Target, a bacterial cupin type-2 domain-containing protein: MLSAQAGSVDRTVHDAPPNFVKADPAGAEQVAPGIRRQLLGYGDALMGARVWFSEGAVGEMHAHPHTQMSYVESGTFKVTVGDEEQVLSAGDSFFVPSQSPHGAVCLEAGVLIDVFSPAREDFIPNRGGV

Starting design, a 68-residue minibinder: MSARERFRESFKELIRKLKEAAREYIEALRSGKDSEEIVRKVFRAKVRNAIAVFLMDNGFIESYEEVQ

Modelled complex:
């Protein structure tokens, strides 16, 4: 059985996140105009997030090393992945390879469920200044 | 960066985004790949978003819903 080790600041992606997460739209973090996000759970290898979009909100084009799968829980989105674009609605999904540019325009208010592998450490609150 | 510098830089970015949205709108209409309704919705979304980002960055509004 391994004991805890004293050491320098550990950059692991999590401090024991809860195993169960209830939807909390009122407490979700605004991450861009018209876009709010709640982390659903995560570990080093995987992270889920629920993202609420107001109609007309724009998830601007960007890229990251994490692979991503996104599921449309509700609403309608014009989604770009690389050079391809599609209009997606409830029940549809899209996949983002590592470093592929992607973005979304919300045509009808709705929710995306995003899954990342590995976890997006940049979404986890900073522990450096605690 | 000073407040004047932030305002100036954010205004340049607003103009850049509006020009890009207009170019994309014209190209989308020319291509015919999407219905005109979808093309207009995308254009309106991009314009509204660019304005909202600018206004929120400068503290003129607190929420996206304040931009019509």
């Amino acid at each position: 059985m391994l004991s805890a080790q004293a050491g320098s600041v550990d950059r692991t992606v999590h401090d024991a996140p809860p195993n169960f997460v209830k939807a909390d739209p009122a407490g979700a973090e605004q991450v861009a105009p018209g876009i709010r996000r709640q982390l659903l759970g995560y570990g080093d290898a995987l992270m889920g997030a629920r993202v609420w979009f107001s109609e007309g909100a724009v998830g601007e084009m960007h890229a990251h090393p994490h692979t991503q799968m996104s599921y449309v829980e509700s609403g309608t989105f014009k989604v770009t992945v690389g050079d391809e674009e599609q209009v997606l609605s409830a029940g549809d999904s899209f996949f983002v390879p590592s470093q592929s540019p992607h973005g979304a325009v919300c045509l009808e208010a709705g929710v995306l469920i995003d899954v990342f592998s590995p976890a997006r450490e940049d979404f986890i609150p900073n522990r450096g200044g605690v | 960066m000073s407040a004047r510098e932030r305002f100036r830089e954010s205004f340049k970015e607003l103009i850049r985004k509006l020009k890009e949205a207009a170019r994309e709108y014209i190209e989308a209409l020319r291509s015919g790949k999407d219905s005109e309704e979808i093309v207009r919705k995308v254009f309106r979304a991009k314009v509204r978003n660019a304005i909202a980002v600018f206004l929120m960055d400068n503290g003129f509004i607190e929420s996206y819903e304040e931009v019509q």

The site on the target combined strand residues G56, A57, V58, K78, V87, V105, L107 and E108 with loop residues P33, G34, S54, E55 and E60. All structures and binding effects described here were computed, not measured.

At the start, the binder's second helix laid I38, V42, A45 and N49 against target V87, K78, G56 and V58, respectively, and V53 and M56 against target P33. Binder K17 and D34 formed salt bridges with target E60 and K78. In a binder loop, Y64 rested on target P33, G34 and S54 and hydrogen-bonded to nearby backbone, while E65 hydrogen-bonded to target S54. Each mutant was made from, and compared with, the best design so far, called the baseline.

The first mutant carried N49F, in the second helix, and the predicted verdict was impaired binding. The asparagine had lain against target V58, but the mutant could not be placed reliably on the target. A large ring with no polar group may be a poor match for a spot so near the charged target E60.

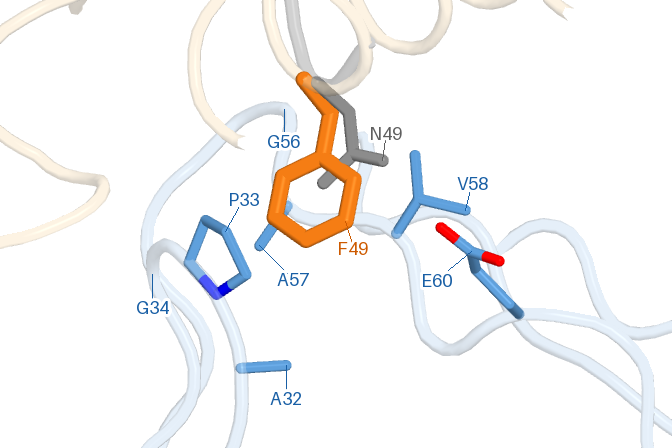
N49F laid onto the earlier pose near target V58 and E60, with the old side chain gray, the new one orange and target residues blue. Dashes in these pictures mark polar contacts in a single prediction; only those that persist from model to model count as bonds in the text.

The binder with A52V was predicted to outbind the baseline. In the second helix, alanine had only grazed target P33, whereas valine packed against it, probably because its extra methyl groups reached the nonpolar proline ring. Binder K41 also gained a hydrogen bond to the backbone of target L107. A52V was carried forward.

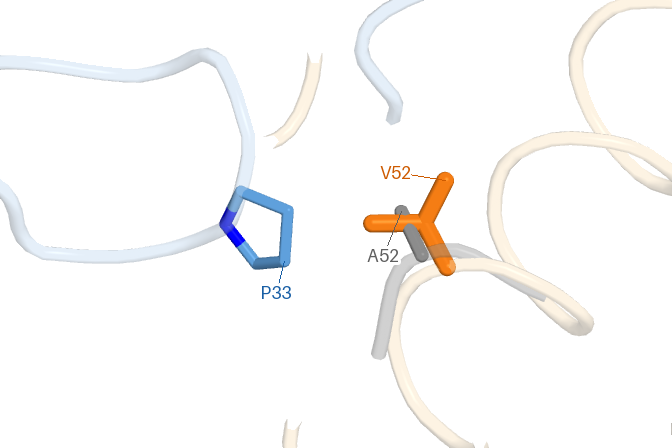
A52V beside target P33.

The complex with V53I+Y64W was modelled as tighter, and this mutant became the baseline. Isoleucine kept valine's contact with target P33. In the loop, tryptophan gave up tyrosine's hydrogen bonds to the backbone of target E55, G56 and A57, but retained packing against P33, G34, S54 and A57 and extended it to G56. Binder M56 lost its packing against target P33. A broad indole plausibly suits a surface of proline and small residues, although neither substitution can be credited alone.

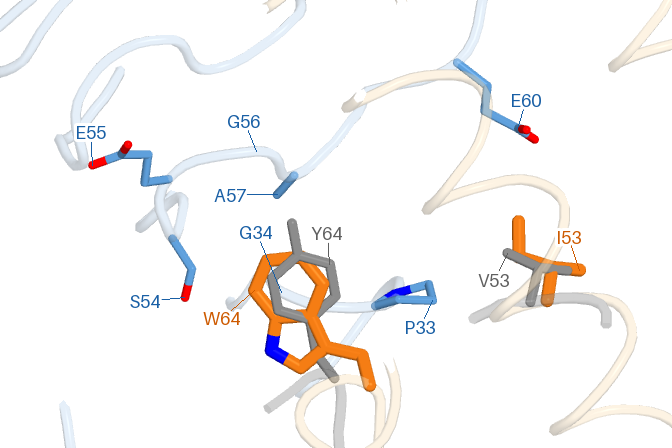
V53I+Y64W with target P33, G34, S54, G56 and A57.

Carrying A45W, the binder was expected to attach far less firmly. Alanine had sat against target G56, whereas tryptophan met target M61, G103, A104 and V105 in a different binding pose. The second helix probably approached the glycine too closely to leave room for an indole.

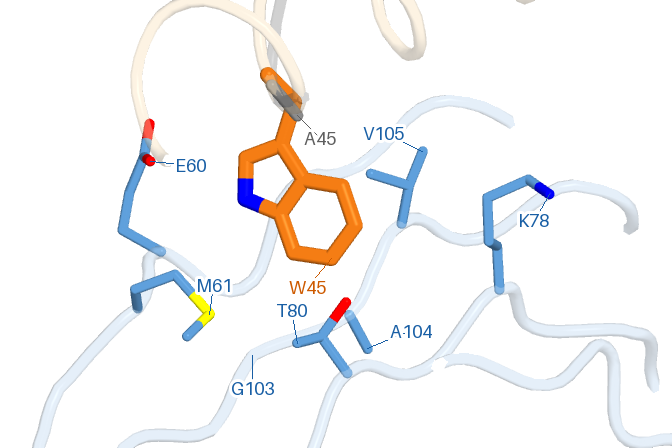
A45W, with the old binder laid onto the new pose, near target M61, G103, A104 and V105.

For K41F+W64N, the computed verdict was severely impaired binding. Binder K41, in the second helix, had leaned on target L107, and W64 had covered the patch around target P33 and G56. No dependable pose emerged for the mutant. Trading the indole for a small amide probably sacrificed much packing, but the phenylalanine may also have contributed.

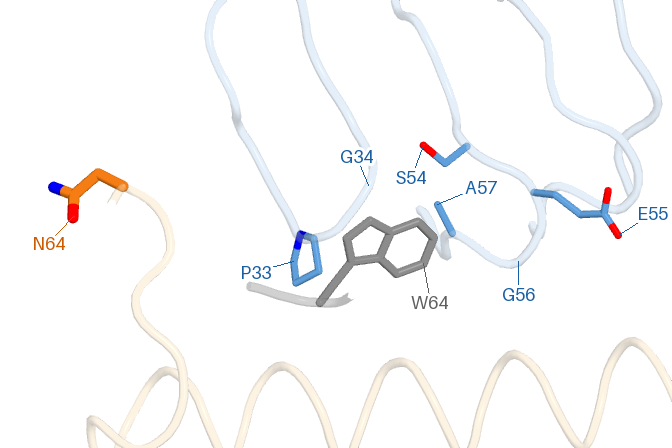
W64N laid onto the earlier pose near target P33, G34, S54 and G56.

The K17R+V42L mutant was predicted to underperform the baseline. Arginine preserved the first helix's salt bridge with target E60, while leucine kept valine's contact with target K78 and also reached V105 and L107. These contacts did not explain the decline, but showed that touching more residues need not improve a design.

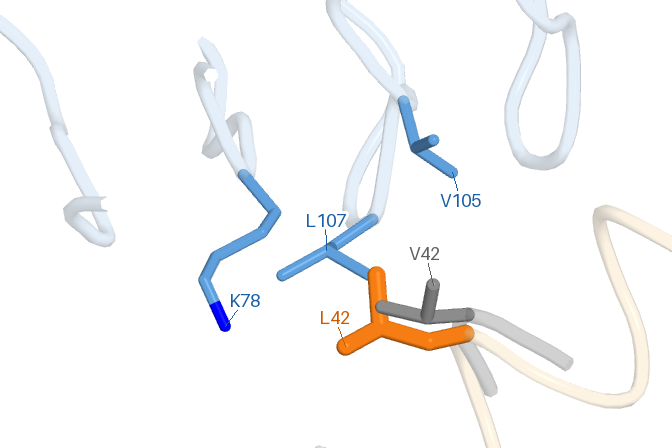
V42L among target K78, V105 and L107.

With I15L, the modelled complex was about as tight as before. Neither side chain at this first-helix position made steady contact with the target, consistent with a neutral exchange of similar hydrophobic residues. The baseline kept I15.

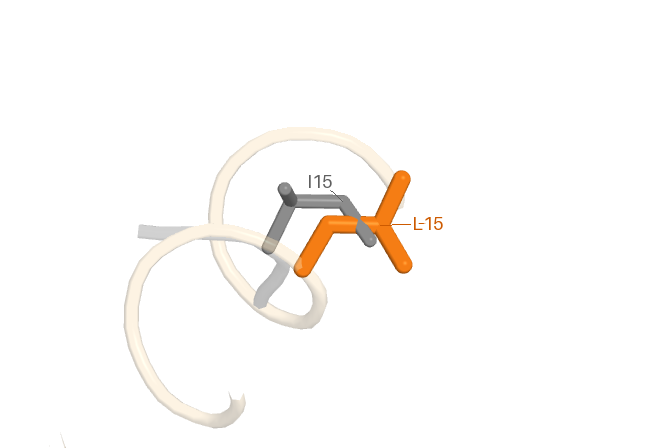
I15L, with no target residue close enough to be drawn.

Bearing V42R, the binder was expected to hold on much more weakly. Valine had packed against target K78, and the arginine mutant yielded no trustworthy pose. A long, positively charged side chain beside that lysine may have brought both crowding and repulsion.

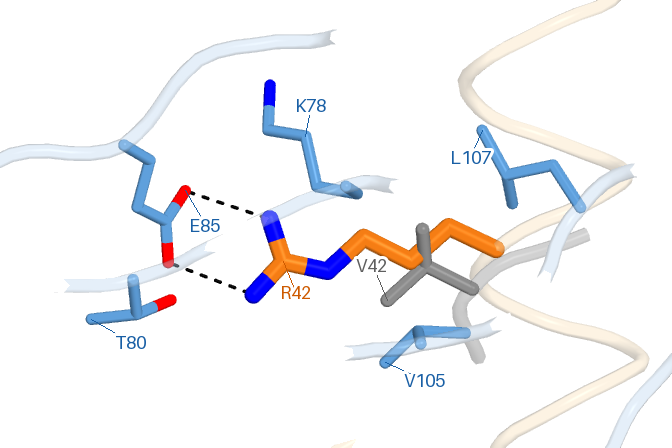
V42R near target K78, T80, E85, V105 and L107.

The prediction for A45E was a greatly impaired binder. Alanine's contact with target G56 gave way to an uncertain placement of the whole binder. Burying a carboxylate there would probably be costly, but since uncharged tryptophan also fared badly, lack of space was the simplest shared explanation.

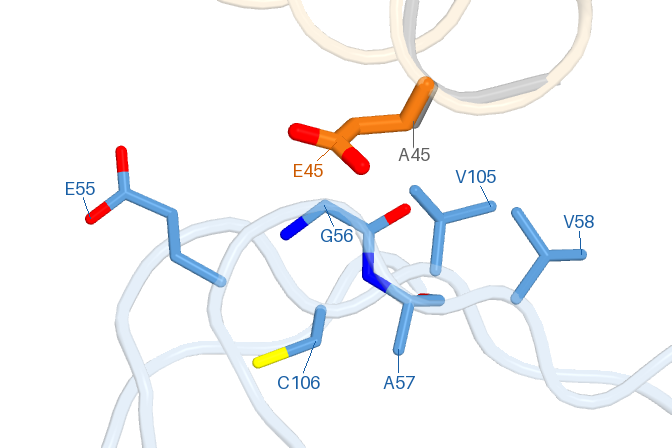
A45E laid onto the earlier pose near target G56, A57 and V105.

The binder with N49W fell short of the baseline in predicted affinity. In the baseline, N49 touched target V58 and hydrogen-bonded to E60. Tryptophan kept both interactions and added packing against target P33, A57 and E60, so the contacts alone did not account for the loss. Taken with N49F, the result suggested that bulky rings fit poorly here.

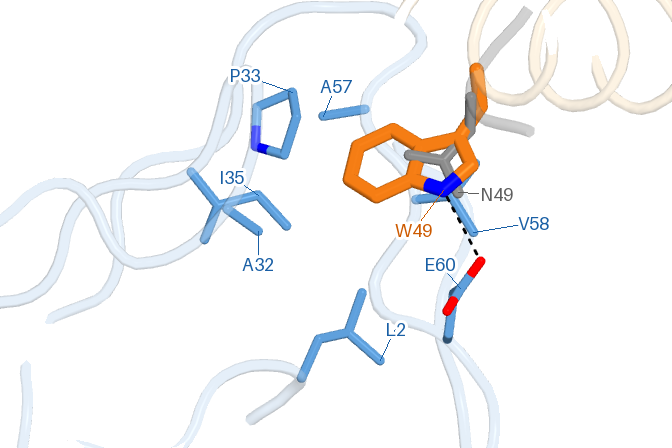
N49W with target P33, A57, V58 and E60.

The complex formed with N49H was computed to be tighter. Histidine kept the contact with target V58 and the hydrogen bond to E60, and also packed against that glutamate. Its compact, polar ring may have supplied extra surface without the bulk of phenylalanine or tryptophan. N49H joined the baseline.

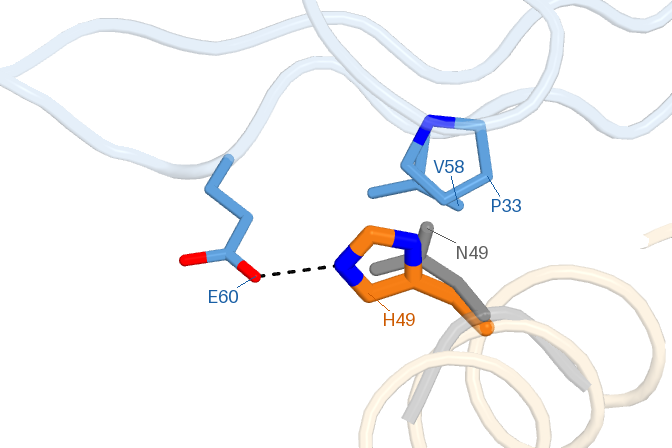
N49H with target P33, V58 and E60.

Carrying K33T+I53T, the binder was expected to attach less firmly. Binder loop position 33 had no lasting target contact with either side chain. At position 53, isoleucine had packed against target P33, whereas threonine only brushed P33 and E60. Lost nonpolar cover over the proline was the likelier cause, though the substitutions were not tested separately.

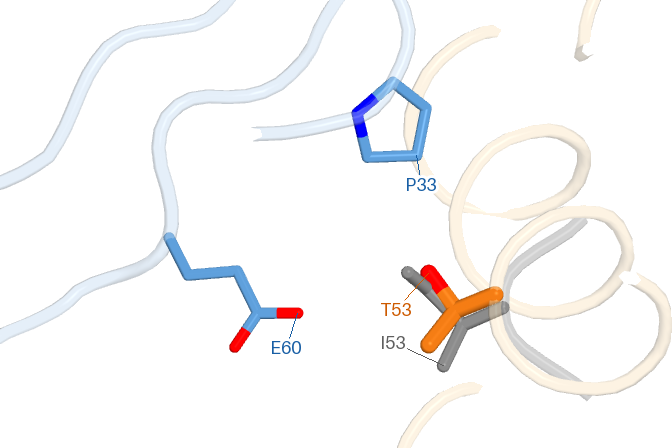
I53T near target P33 and E60.

For M56F, in the second helix, the predicted verdict was weaker binding. Methionine had only skimmed target P33, and phenylalanine found no steady partner. Elsewhere, binder V42 gained contact with target V105, while binder W64 left target G34, S54 and G56 and met Q30 and V31. The harm may therefore have been indirect, through displacement of the tryptophan.

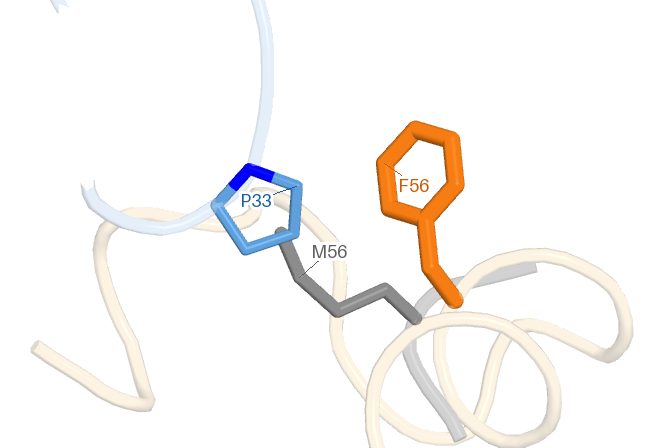
M56F near target P33.

The K41R+H49S mutant was predicted to bind less well than the baseline. Lysine had by then only light contact with target E55, L107 and E108, whereas arginine packed against L107 and hydrogen-bonded to its backbone. Binder M56 also regained packing against target P33. Serine, however, kept only the contact with target V58. Losing histidine's packing and hydrogen bond with target E60 plausibly outweighed the gains, although neither substitution was isolated.

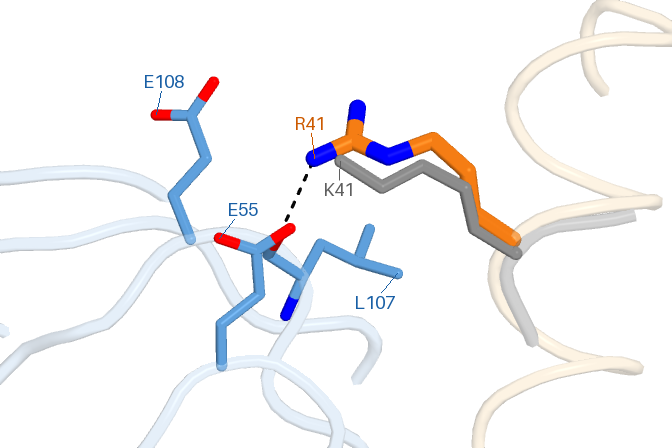
K41R with target E55, L107 and E108.

With K33R, the computed complex was about as stable as the baseline's. This binder loop position stayed positively charged and still made no steady target contact, so the interface had little reason to change. The substitution was not kept.

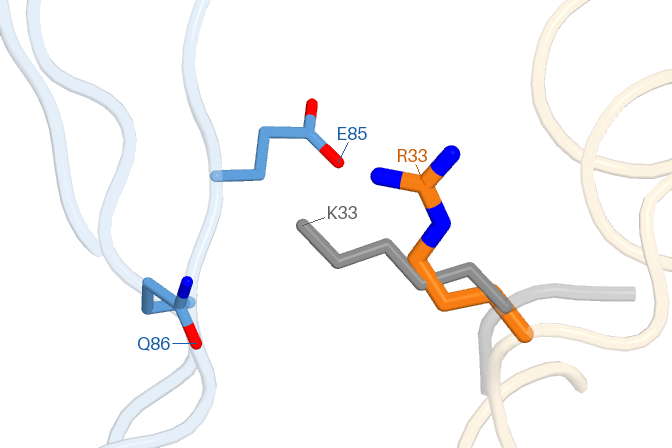
K33R with target E85 and Q86.

Bearing K19R+D34E, the binder was expected to grip the target more loosely. Position 19, in the first helix, had no lasting target contact before or after. Binder E34 kept aspartate's salt bridge with target K78 and added packing against it, but brought its negative charge close to target E85. Binder K46 also lost its contact with target V105. Repulsion and lost packing may both have mattered, though a role for K19R could not be excluded.

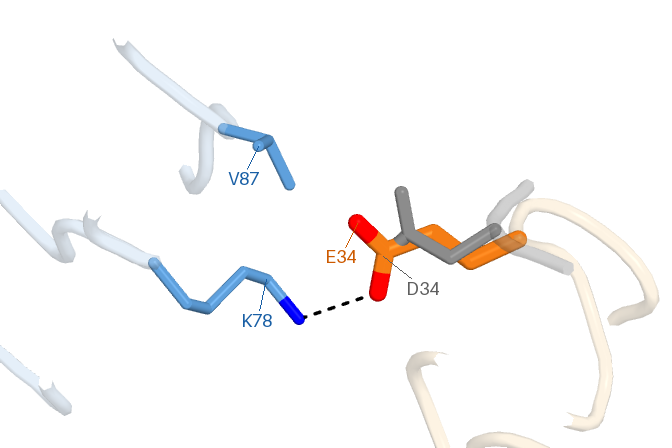
D34E with target K78 and V87.

The best design overall carried A52V+V53I+Y64W+N49H. It had a confidently modelled interface and was predicted to bind far better than the starting design.

Final sequence: MSARERFRESFKELIRKLKEAAREYIEALRSGKDSEEIVRKVFRAKVRHAIVIFLMDNGFIESWEEVQ

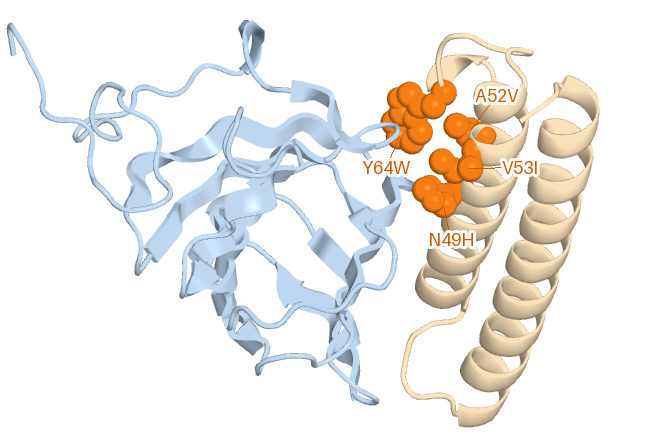
The whole final complex, with the target pale blue, the binder pale orange and the side chains that differ from the start as orange spheres.

For this target, the predictions favored nonpolar cover around target P33: valine at binder position 52, together with the jointly introduced isoleucine at 53 and tryptophan at 64. At binder position 49 they favored histidine, a medium-sized polar ring that packed against target V58 and hydrogen-bonded to E60. They also favored keeping a small alanine at 45 opposite target G56 and a compact valine at 42 against target K78. Binder I38 and K46 completed the packing, on target V87 and V105, and binder K17 and D34 supplied charges complementary to target E60 and K78.

On the binder, the predictions argued against bulk or negative charge at 45, arginine at 42, large aromatic rings at 49 and phenylalanine at 56. On the less certain evidence of paired substitutions, they also disfavored small polar residues at 53 and 64, serine at 49, leucine at 42 and a longer acid at 34.